# A minibinder against a helical surface of catenin alpha 3

A lysine at the edge of a leucine-rich helical surface was the most distinctive residue of this site on catenin alpha 3 from Neognathae, offering both a positive charge and a long aliphatic stem. The starting design, a three-helix minibinder of 72 residues, laid its first helix along that surface and its third beside a polar rim. All structures and outcomes described here were computed by a model, and none was measured.

Target sequence: QTFTVEKLLEPLIIQVTTLVNCPQNPSSKKKGRSKRARVLLASVEEATWNLLDKGEKIAKEAIVFKEELHAALADVQKESQALKVSAEAFTSDPCYLPKRQAVVQAARSLLTAVTRLLVLADMVDVAYLLEHLTVVSRI

Starting binder: LSKATLILAAFTLLINVYAMFLLGIDDPEEKKKKIKIAKKMVKEVKKYSDDEEITKQADKAEEFVEEIEEDN

Folding the sequences together gives this model.
């Protein structure tokens, strides 16, 4: 069975989108919430670098879509940095609505950038498959 | 380097983002449901991963989700 990248990610995309759109009550911070947010941001940053490292290896070997892959990787890095900056600002002033909206925007943009990267990487596989099928069909 | 590894790395990144928003949920029943989803996603990553960095990051995400659950 062949699955598209979008079908593999669809459950996660839905859950992230739903959670990002959930209302959150501004209330007194629990003492540990800001510390946990900082630890998790470091984890997000580390996971971003791992994704970029693996994506760059694919982009270096790609013949088709090489420039597009590099652009998608740059977008992932940019939006991950935007998420880090906005989340750090939000934890400093959590009652300021524009900062919460900035975190939400950055998360949506990051999801879009990651999705585009995976679609492009999948398109590289499709291009190789089509070339192979053309050769095989002459046999 | 396989496309499956890239997909799993992306999955792991997005699980960490999902966990970041879990911190902001105040409703204990909704938070429990979202935590259960996050744990399931982590299990799927670990089931298919043969990459040590991805597995390590999935383990970290799982530990974080469990800490959120204990504080709830």
């Amino acid at each position: 069975q062949t699955f598209t990248v979008e079908k593999l990610l669809e459950p996660l995309i839905i859950q992230v989108t739903t959670l990002v759109n959930c209302p959150q009550n501004p209330s007194s911070k629990k003492k540990g919430r800001s510390k946990r947010a900082r630890v998790l941001l470091a984890s997000v940053e580390e996971a971003t670098w791992n994704l970029l490292d693996k994506g760059e290896k694919i982009a270096k070997e790609a013949i088709v879509f090489k420039e597009e892959l590099h652009a998608a990787l740059a977008d992932v890095q940019k939006e991950s940095q935007a998420l880090k900056v906005s989340a750090e600002a939000f934890t400093s002033d959590p009652c300021y609505l524009p900062k919460r909206q900035a975190v939400v925007q950055a998360a949506r943009s990051l999801l879009t950038a990651v999705t585009r990267l995976l679609v492009l990487a999948d398109m590289v596989d499709v291009a190789y498959l089509l070339e192979h099928l053309t050769v095989v069909s002459r046999i | 380097l396989s496309k499956a590894t890239l997909i799993l790395a992306a999955f792991t990144l997005l699980i960490n983002v999902y966990a970041m928003f879990l911190l902001g949920i105040d409703d204990p029943e909704e938070k429990k449901k979202k935590i259960k989803i996050a744990k399931k996603m982590v299990k799927e990553v670990k089931k298919y991963s043969d990459d040590e960095e991805i597995t390590k990051q999935a383990d970290k995400a799982e530990e974080f989700v469990e800490e959120i659950e204990e504080d709830n």

Each candidate carried a pair of swaps in the binder and was compared with the reference, the best design up to that point. The residues listed as their contacts belong to the target.

## The rim around target Lys54 and Asp125

In L1E/A9K, the residues replaced were binder Leu1, which lay against Lys54, Lys57 and Ile58, and binder Ala9, which touched Leu51. The pair was predicted to be strongly deleterious. The glutamate made no lasting contact, while the lysine reached Asn50, Leu51 and Lys54. The salt bridges from binder Asp51 and Glu53 to Lys54 disappeared, possibly disturbed by the added positive charge.

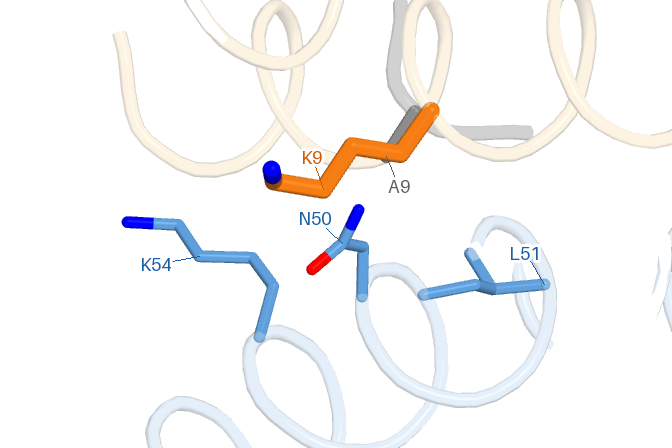
A9K is shown with target Asn50, Leu51 and Lys54, with the old side chain gray, the new one orange and target residues blue. Only one of the repeated predictions is pictured each time, with dashes for its possible hydrogen bonds; the discussion ignores those that don't recur across predictions.

A9M/F64M changed the same alanine and binder Phe64, which rested on Arg36 and Leu40. The prediction was deleterious. Binder Met9 reached Asn50, Leu51 and Lys54, and Met64 met Val39 and Leu40. Binder Ala10 lost its hold on Leu51 and Leu118, suggesting that a long side chain at position 9 unsettled the helix even without a charge.

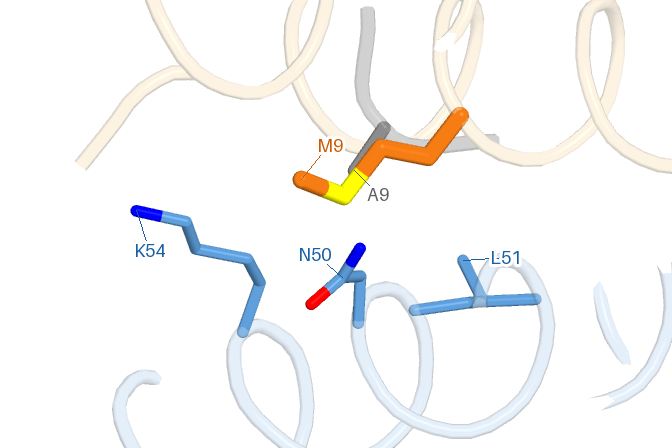
A9M is shown with target Asn50, Leu51 and Lys54.

K3R/K34N replaced binder Lys3, salt-bridged to Asp125, and binder Lys34, which grazed Gln15 and Thr18. This candidate was predicted to be deleterious. The arginine paired with Asp122 and Asp125 and touched Thr2 and Ala121, while the asparagine only brushed Gln15. These contacts did not explain the decline.

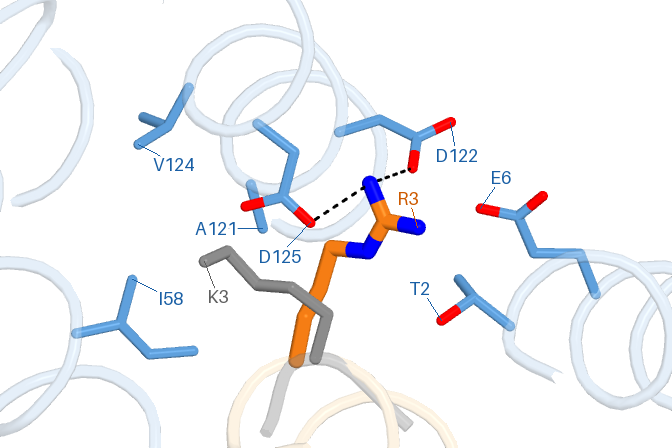
K3R is shown near target Thr2, Ala121, Asp122 and Asp125.

## The first helix and its flanks

Binder Ile15 lay just within reach of Leu12, and binder Ile54 leaned on the target's Lys54. Swapping them in I15E/I54K was predicted to be strongly deleterious. The model could not place the binder reliably. Charges at these nonpolar positions may have upset the binder's fold or repelled the target's lysine.

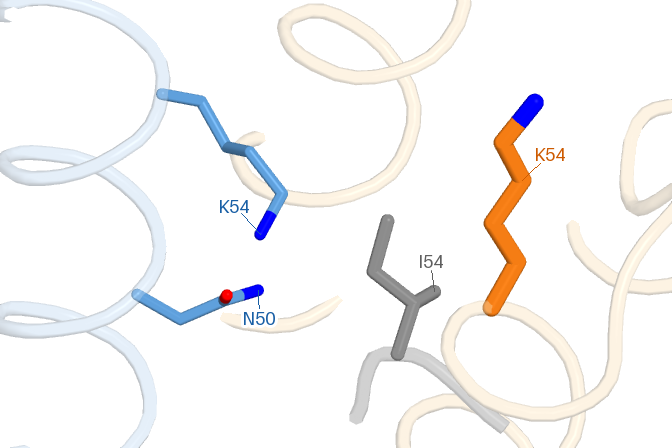
I54K is shown with target Asn50 and Lys54.

L14Y/F21Y altered binder Leu14, in contact with Leu12 and Leu111, and binder Phe21, nested among Leu19, Val103, Val104 and Ala107. A strongly deleterious effect was predicted. The tyrosine at position 14 kept only Leu111, and the one at 21 only Leu19. Their hydroxyl groups probably suited these nonpolar surroundings poorly.

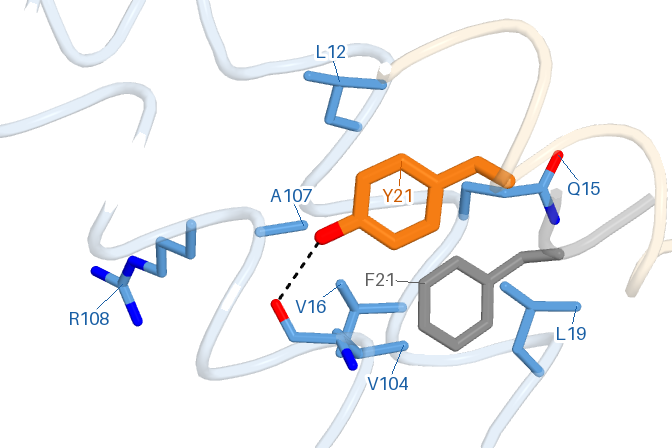
F21Y is shown near target Leu19, Val104 and Ala107.

L6D/L13H replaced two binder leucines: Leu6, against Leu51, Lys54, Ile58 and Leu118, and Leu13, against Val44, Ala47 and Thr48. The candidate was predicted to be deleterious. The binder adopted a different pose, with the aspartate grazing Gln1 and Phe3 and the histidine against Phe3 and Leu8. The cost of burying polar groups likely disfavored the original arrangement.

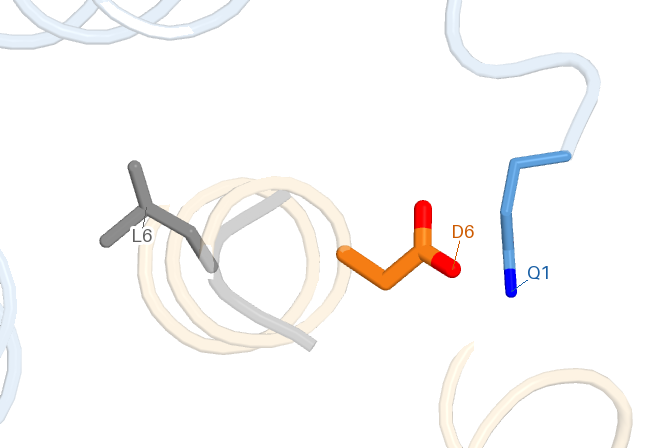
L6D is shown near target Gln1, with the old binder superimposed on the new pose.

L6Y/D51N changed binder Leu6 in that same pocket, along with binder Asp51, a salt-bridge partner of Lys54. Together they were predicted to be strongly deleterious. No dependable pose emerged, so a crowded pocket and a lost charge pair both remained possible causes.

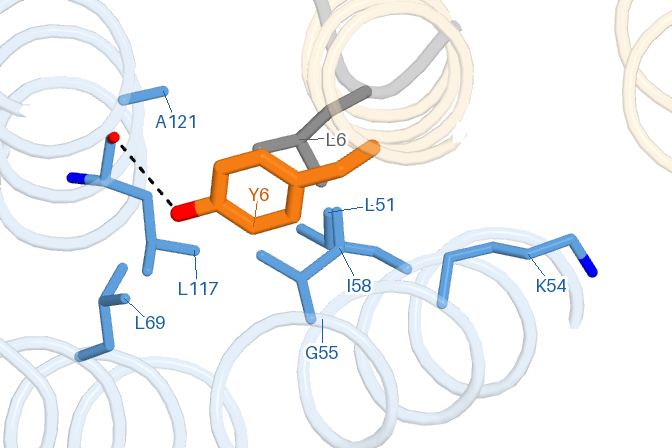
L6Y is shown near target Leu51, Lys54, Ile58 and Leu117.

K3W/A10L removed the bridge from binder Lys3 to Asp125 and enlarged binder Ala10, which touched Leu51 and Leu118. The net effect was predicted to be neutral, and the reference stood. In a shifted pose, the tryptophan lay against Ile58, Leu69, Leu117, Leu118 and Ala121, and the leucine against Leu51, Leu110, Leu111 and Val114. These nonpolar gains may have offset losses that included the hydrogen bond from binder Asn16 to Ser43.

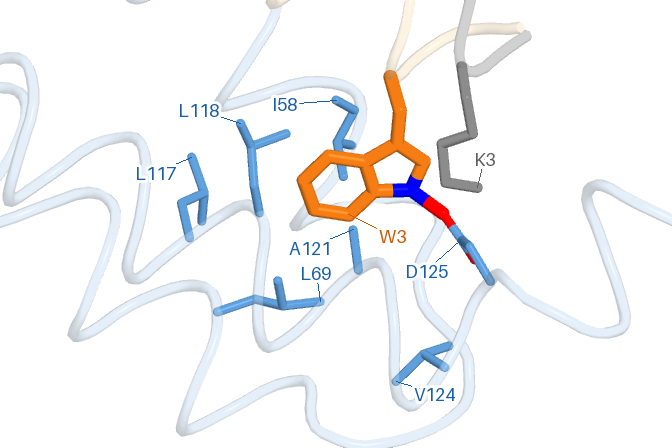
K3W is shown near target Ile58, Leu69, Leu117, Leu118 and Ala121.

V17I/F21R changed binder Val17, which touched Val44 and Leu83, and binder Phe21, in its pocket by Leu19 and Val103. The prediction was strongly deleterious, and the pose was uncertain. A charge facing that nonpolar pocket was a plausible cause, although the bulkier isoleucine may have contributed.

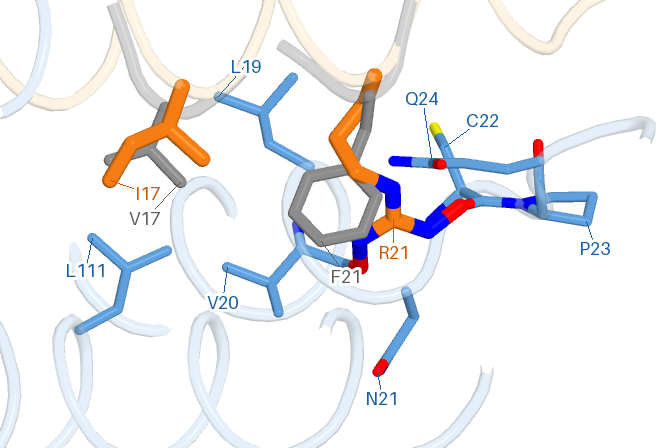
F21R and V17I are shown near target Leu19, Val20 and Leu111.

L1A/A10K shortened binder Leu1, beside Lys54, Lys57 and Ile58, and lengthened binder Ala10, beside Leu51 and Leu118. The combination was predicted to be strongly deleterious. The alanine had no persistent partner, and the lysine lay against Val114 and Leu118 while hydrogen-bonding to Thr115. That bond probably could not repay the burial of a charge.

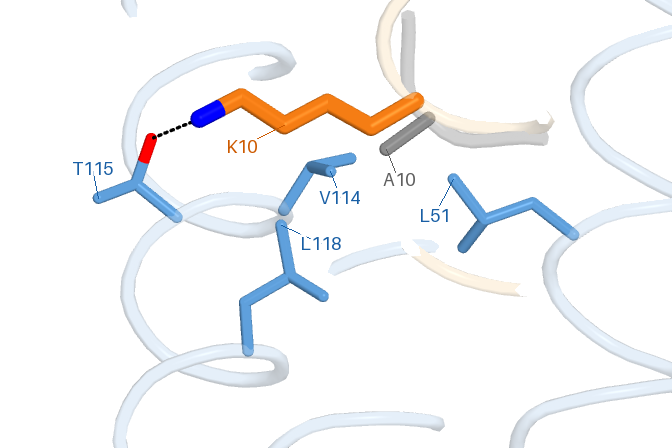
A10K is shown with target Leu51, Val114, Thr115 and Leu118.

## The polar edge and the central groove

L1A/E53D again trimmed binder Leu1, beside Lys54, Lys57 and Ile58, and shortened binder Glu53, salt-bridged to Lys54. The pair was predicted to be beneficial and became the reference. The alanine touched Lys57, and the aspartate kept the bridge. Binder Gln57 gained hydrogen bonds to Glu46 and the backbone of Ala47, although binder Glu67 lost its bridge to Arg36. The shorter residues may have let this edge settle better. The result also pointed to A10K as the main liability in the previous candidate.

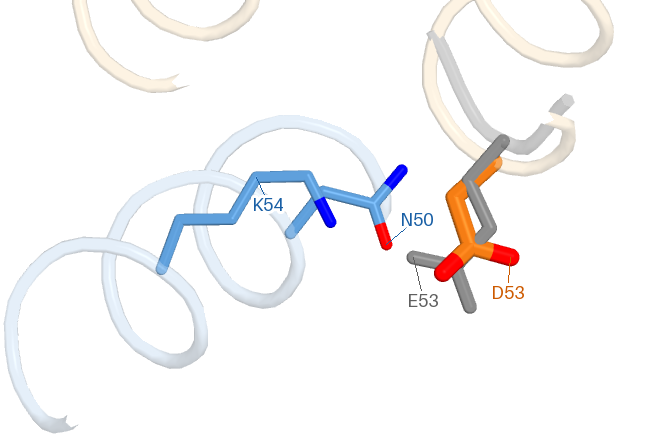
E53D is shown with target Asn50 and Lys54.

L13W/L23F enlarged binder Leu13, against Val44, Ala47 and Thr48, and binder Leu23, against Arg36 and Ala37. These swaps were predicted to be strongly deleterious. The tryptophan stretched to Leu110, Leu111 and Val114 and hydrogen-bonded to Thr48, while the phenylalanine met Arg33, Arg36 and Leu40. Binder Tyr18 lost Val16 and Leu19, suggesting that the rings pushed the helix out of position.

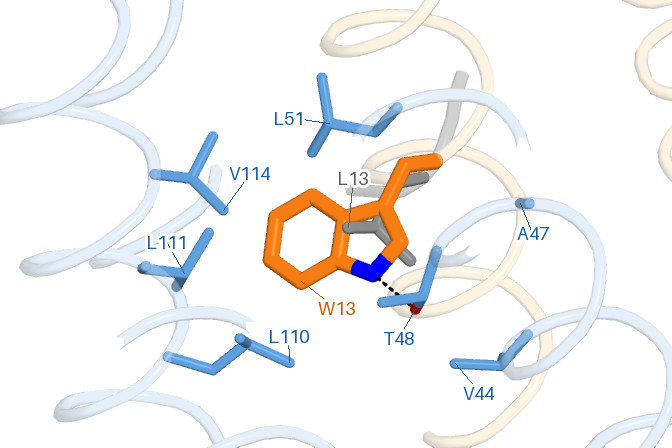
L13W is shown near target Val44, Thr48, Leu110, Leu111 and Val114.

D26H/Q57L replaced binder Asp26, now only grazing Asn25, and binder Gln57, hydrogen-bonded to Glu46 and Ala47. The prediction was neutral, and neither swap was kept. The pose shifted, bringing the histidine against Pro23 and the leucine against Glu46, Ala47 and Asn50. Packing may have compensated for the lost hydrogen bonds.

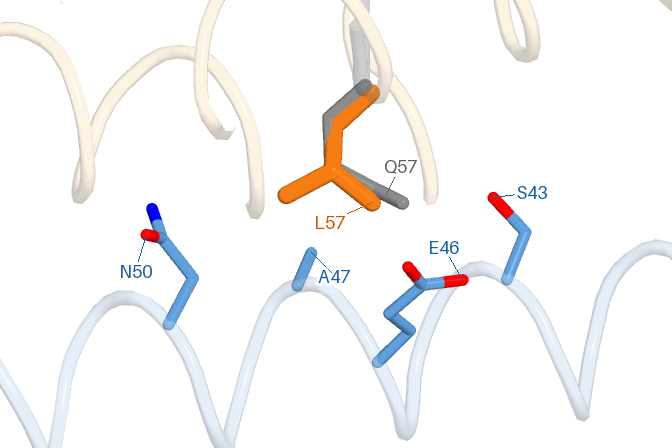
Q57L is shown with target Ser43, Glu46, Ala47 and Asn50.

In the reference, binder Lys3 bridged Asp122 and Asp125, and binder Phe64 touched Leu40. K3N/F64W was predicted to be deleterious. The asparagine hydrogen-bonded to the backbone of Ala121, and the tryptophan covered Arg36, Val39 and Leu40. Binder Tyr18 and Phe21 both lost Leu19, which may have outweighed these local gains.

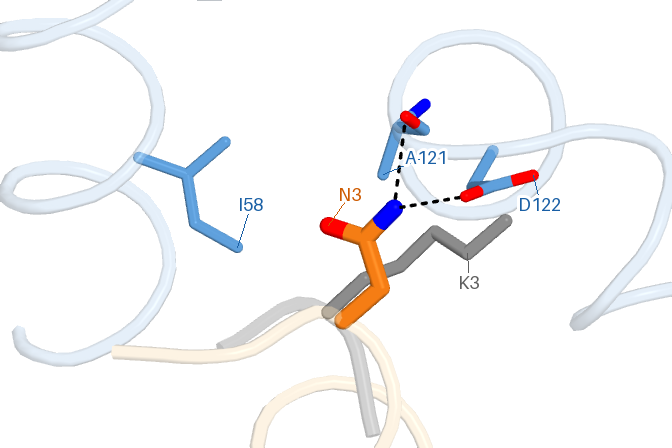
K3N is shown near target Ile58, Ala121 and Asp122, with the old binder superimposed on the new pose.

## From target Val44 to Leu19

L13F/Y18E changed binder Leu13, beside Val44, Ala47 and Thr48, and binder Tyr18, which covered Gln15, Val16 and Leu19. A strongly deleterious outcome was predicted. The phenylalanine kept the leucine's partners and added Leu110 and Val114, but the glutamate only skimmed Leu12 and Gln15. Uncovering the nonpolar patch probably hurt, and crowding at position 13 may have added to the cost.

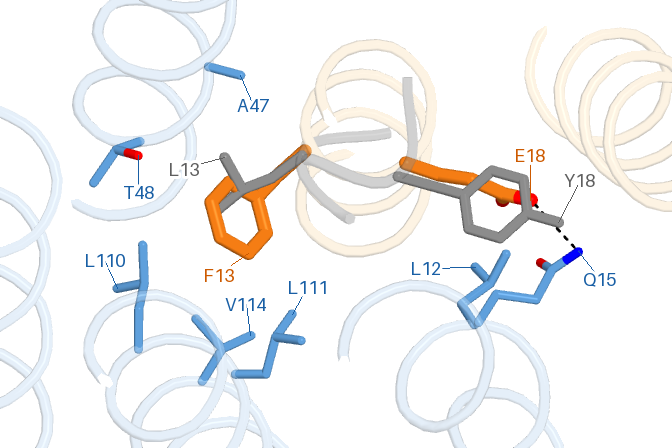
L13F and Y18E are shown near target Leu12, Gln15, Ala47, Thr48 and Leu110.

Binder Val17 rested on Val44, while binder Leu22 scarcely reached Leu19. Enlarging both in V17L/L22F was predicted to be strongly deleterious. The leucine added Leu111, but the phenylalanine found no stable partner. Binder Tyr18 lost Val16 and Leu19, and binder Met20 lost Leu83, consistent with little spare room at position 17.

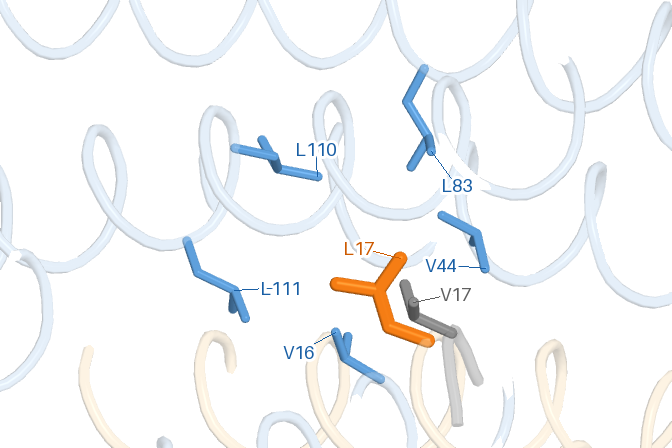
V17L is shown near target Val44, Leu83 and Leu111.

A1E/F21Q replaced binder Ala1, next to Lys57, and binder Phe21, enclosed by Leu19, Val20, Val103, Val104 and Ala107. This pair was predicted to be strongly deleterious. The glutamate lay against Lys54 and Lys57, but the glutamine made only glancing contact with Gln15, Val16 and Ala107. As with tyrosine and arginine, a polar group seemed a poor match for this pocket.

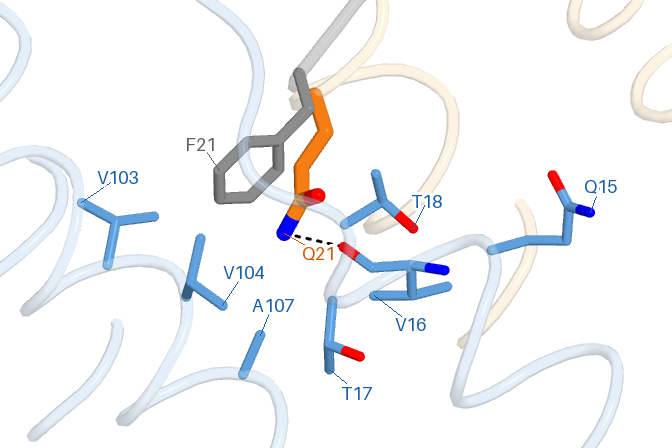
F21Q is shown near target Gln15, Val16, Val103, Val104 and Ala107.

## Around target Leu118 and the acidic patches

L6F/K60E changed binder Leu6, among Leu51, Lys54, Ile58, Leu117 and Leu118, and binder Lys60, salt-bridged to Glu46. The candidate was predicted to be deleterious. The phenylalanine kept the leucine's contacts and added Gly55 and Ala121. The new glutamate sat near the like-charged Glu46, and binder Gln57 lost its hydrogen bonds there. Repulsion was a likely cause, though the ring's bulk could not be excluded.

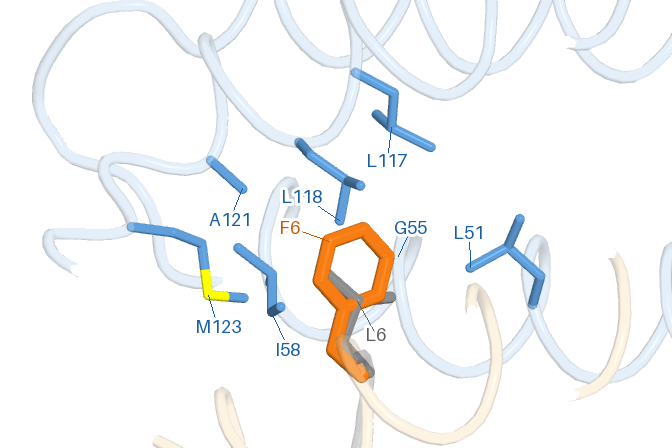
L6F is shown near target Leu51, Gly55, Ile58, Leu117, Leu118 and Ala121.

K3L/F11M replaced binder Lys3, paired with Asp122 and Asp125, and binder Phe11, which touched Leu8, Leu9 and Leu12. The swaps were predicted to be beneficial and were kept. The leucine lay against Ala121, Asp122 and Asp125, and the methionine against Leu8 and Leu12. Binder Gln57 traded its hydrogen bond to Ala47 for one to Ser43. The exposed salt bridges were apparently dispensable, and the flexible methionine may have eased the fit, but neither swap was tested alone.

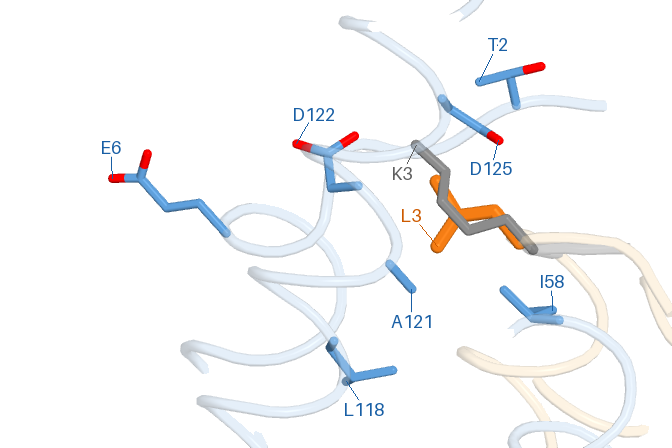
K3L is shown near target Leu118, Ala121, Asp122 and Asp125.

## What the predictions favored

The best design carried L1A/K3L/F11M/E53D. It was predicted to be far better than the start, and its interface was modelled with confidence.

Final binder: ASLATLILAAMTLLINVYAMFLLGIDDPEEKKKKIKIAKKMVKEVKKYSDDEDITKQADKAEEFVEEIEEDN

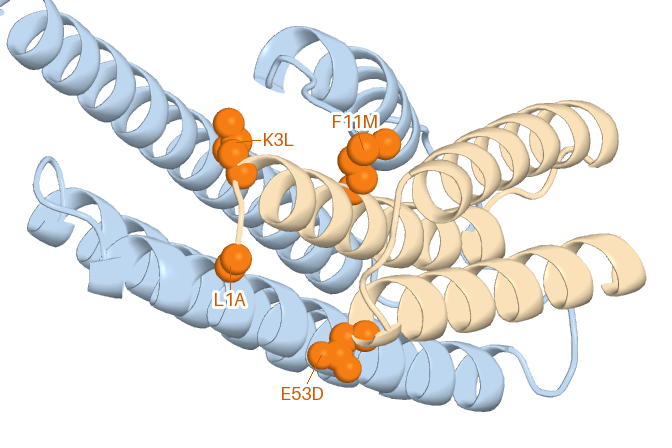
The whole final complex is shown with the target pale blue, the binder pale orange and the side chains that differ from the start as orange spheres.

Because swaps came in pairs, preferences at single positions remained inferences. The predictions favored a closely fitted nonpolar first helix. On the binder, Leu6 filled the pocket by target Leu51, Ile58 and Leu118, and Leu13 and Val17 met target Val44. Binder Leu14 and Met11 covered target Leu12, while binder Tyr18 and Phe21 covered the patch around target Leu19. Alanine suited binder positions 1 and 9, position 10 tolerated leucine in a shifted pose, and position 3 fared best with nonpolar side chains.

At the rim, the favored design kept complementary charges, with binder Asp51 and Asp53 by target Lys54, binder Lys60 by target Glu46, and binder Asp71 by target Arg36. Binder Asn16 and Gln57 supplied hydrogen bonds to target Ser43. The predictions argued against charged or polar replacements at binder positions 6, 10, 13, 18 and 21, extra bulk at 6, 9, 13 and 17, and like charges beside target Lys54 or Glu46.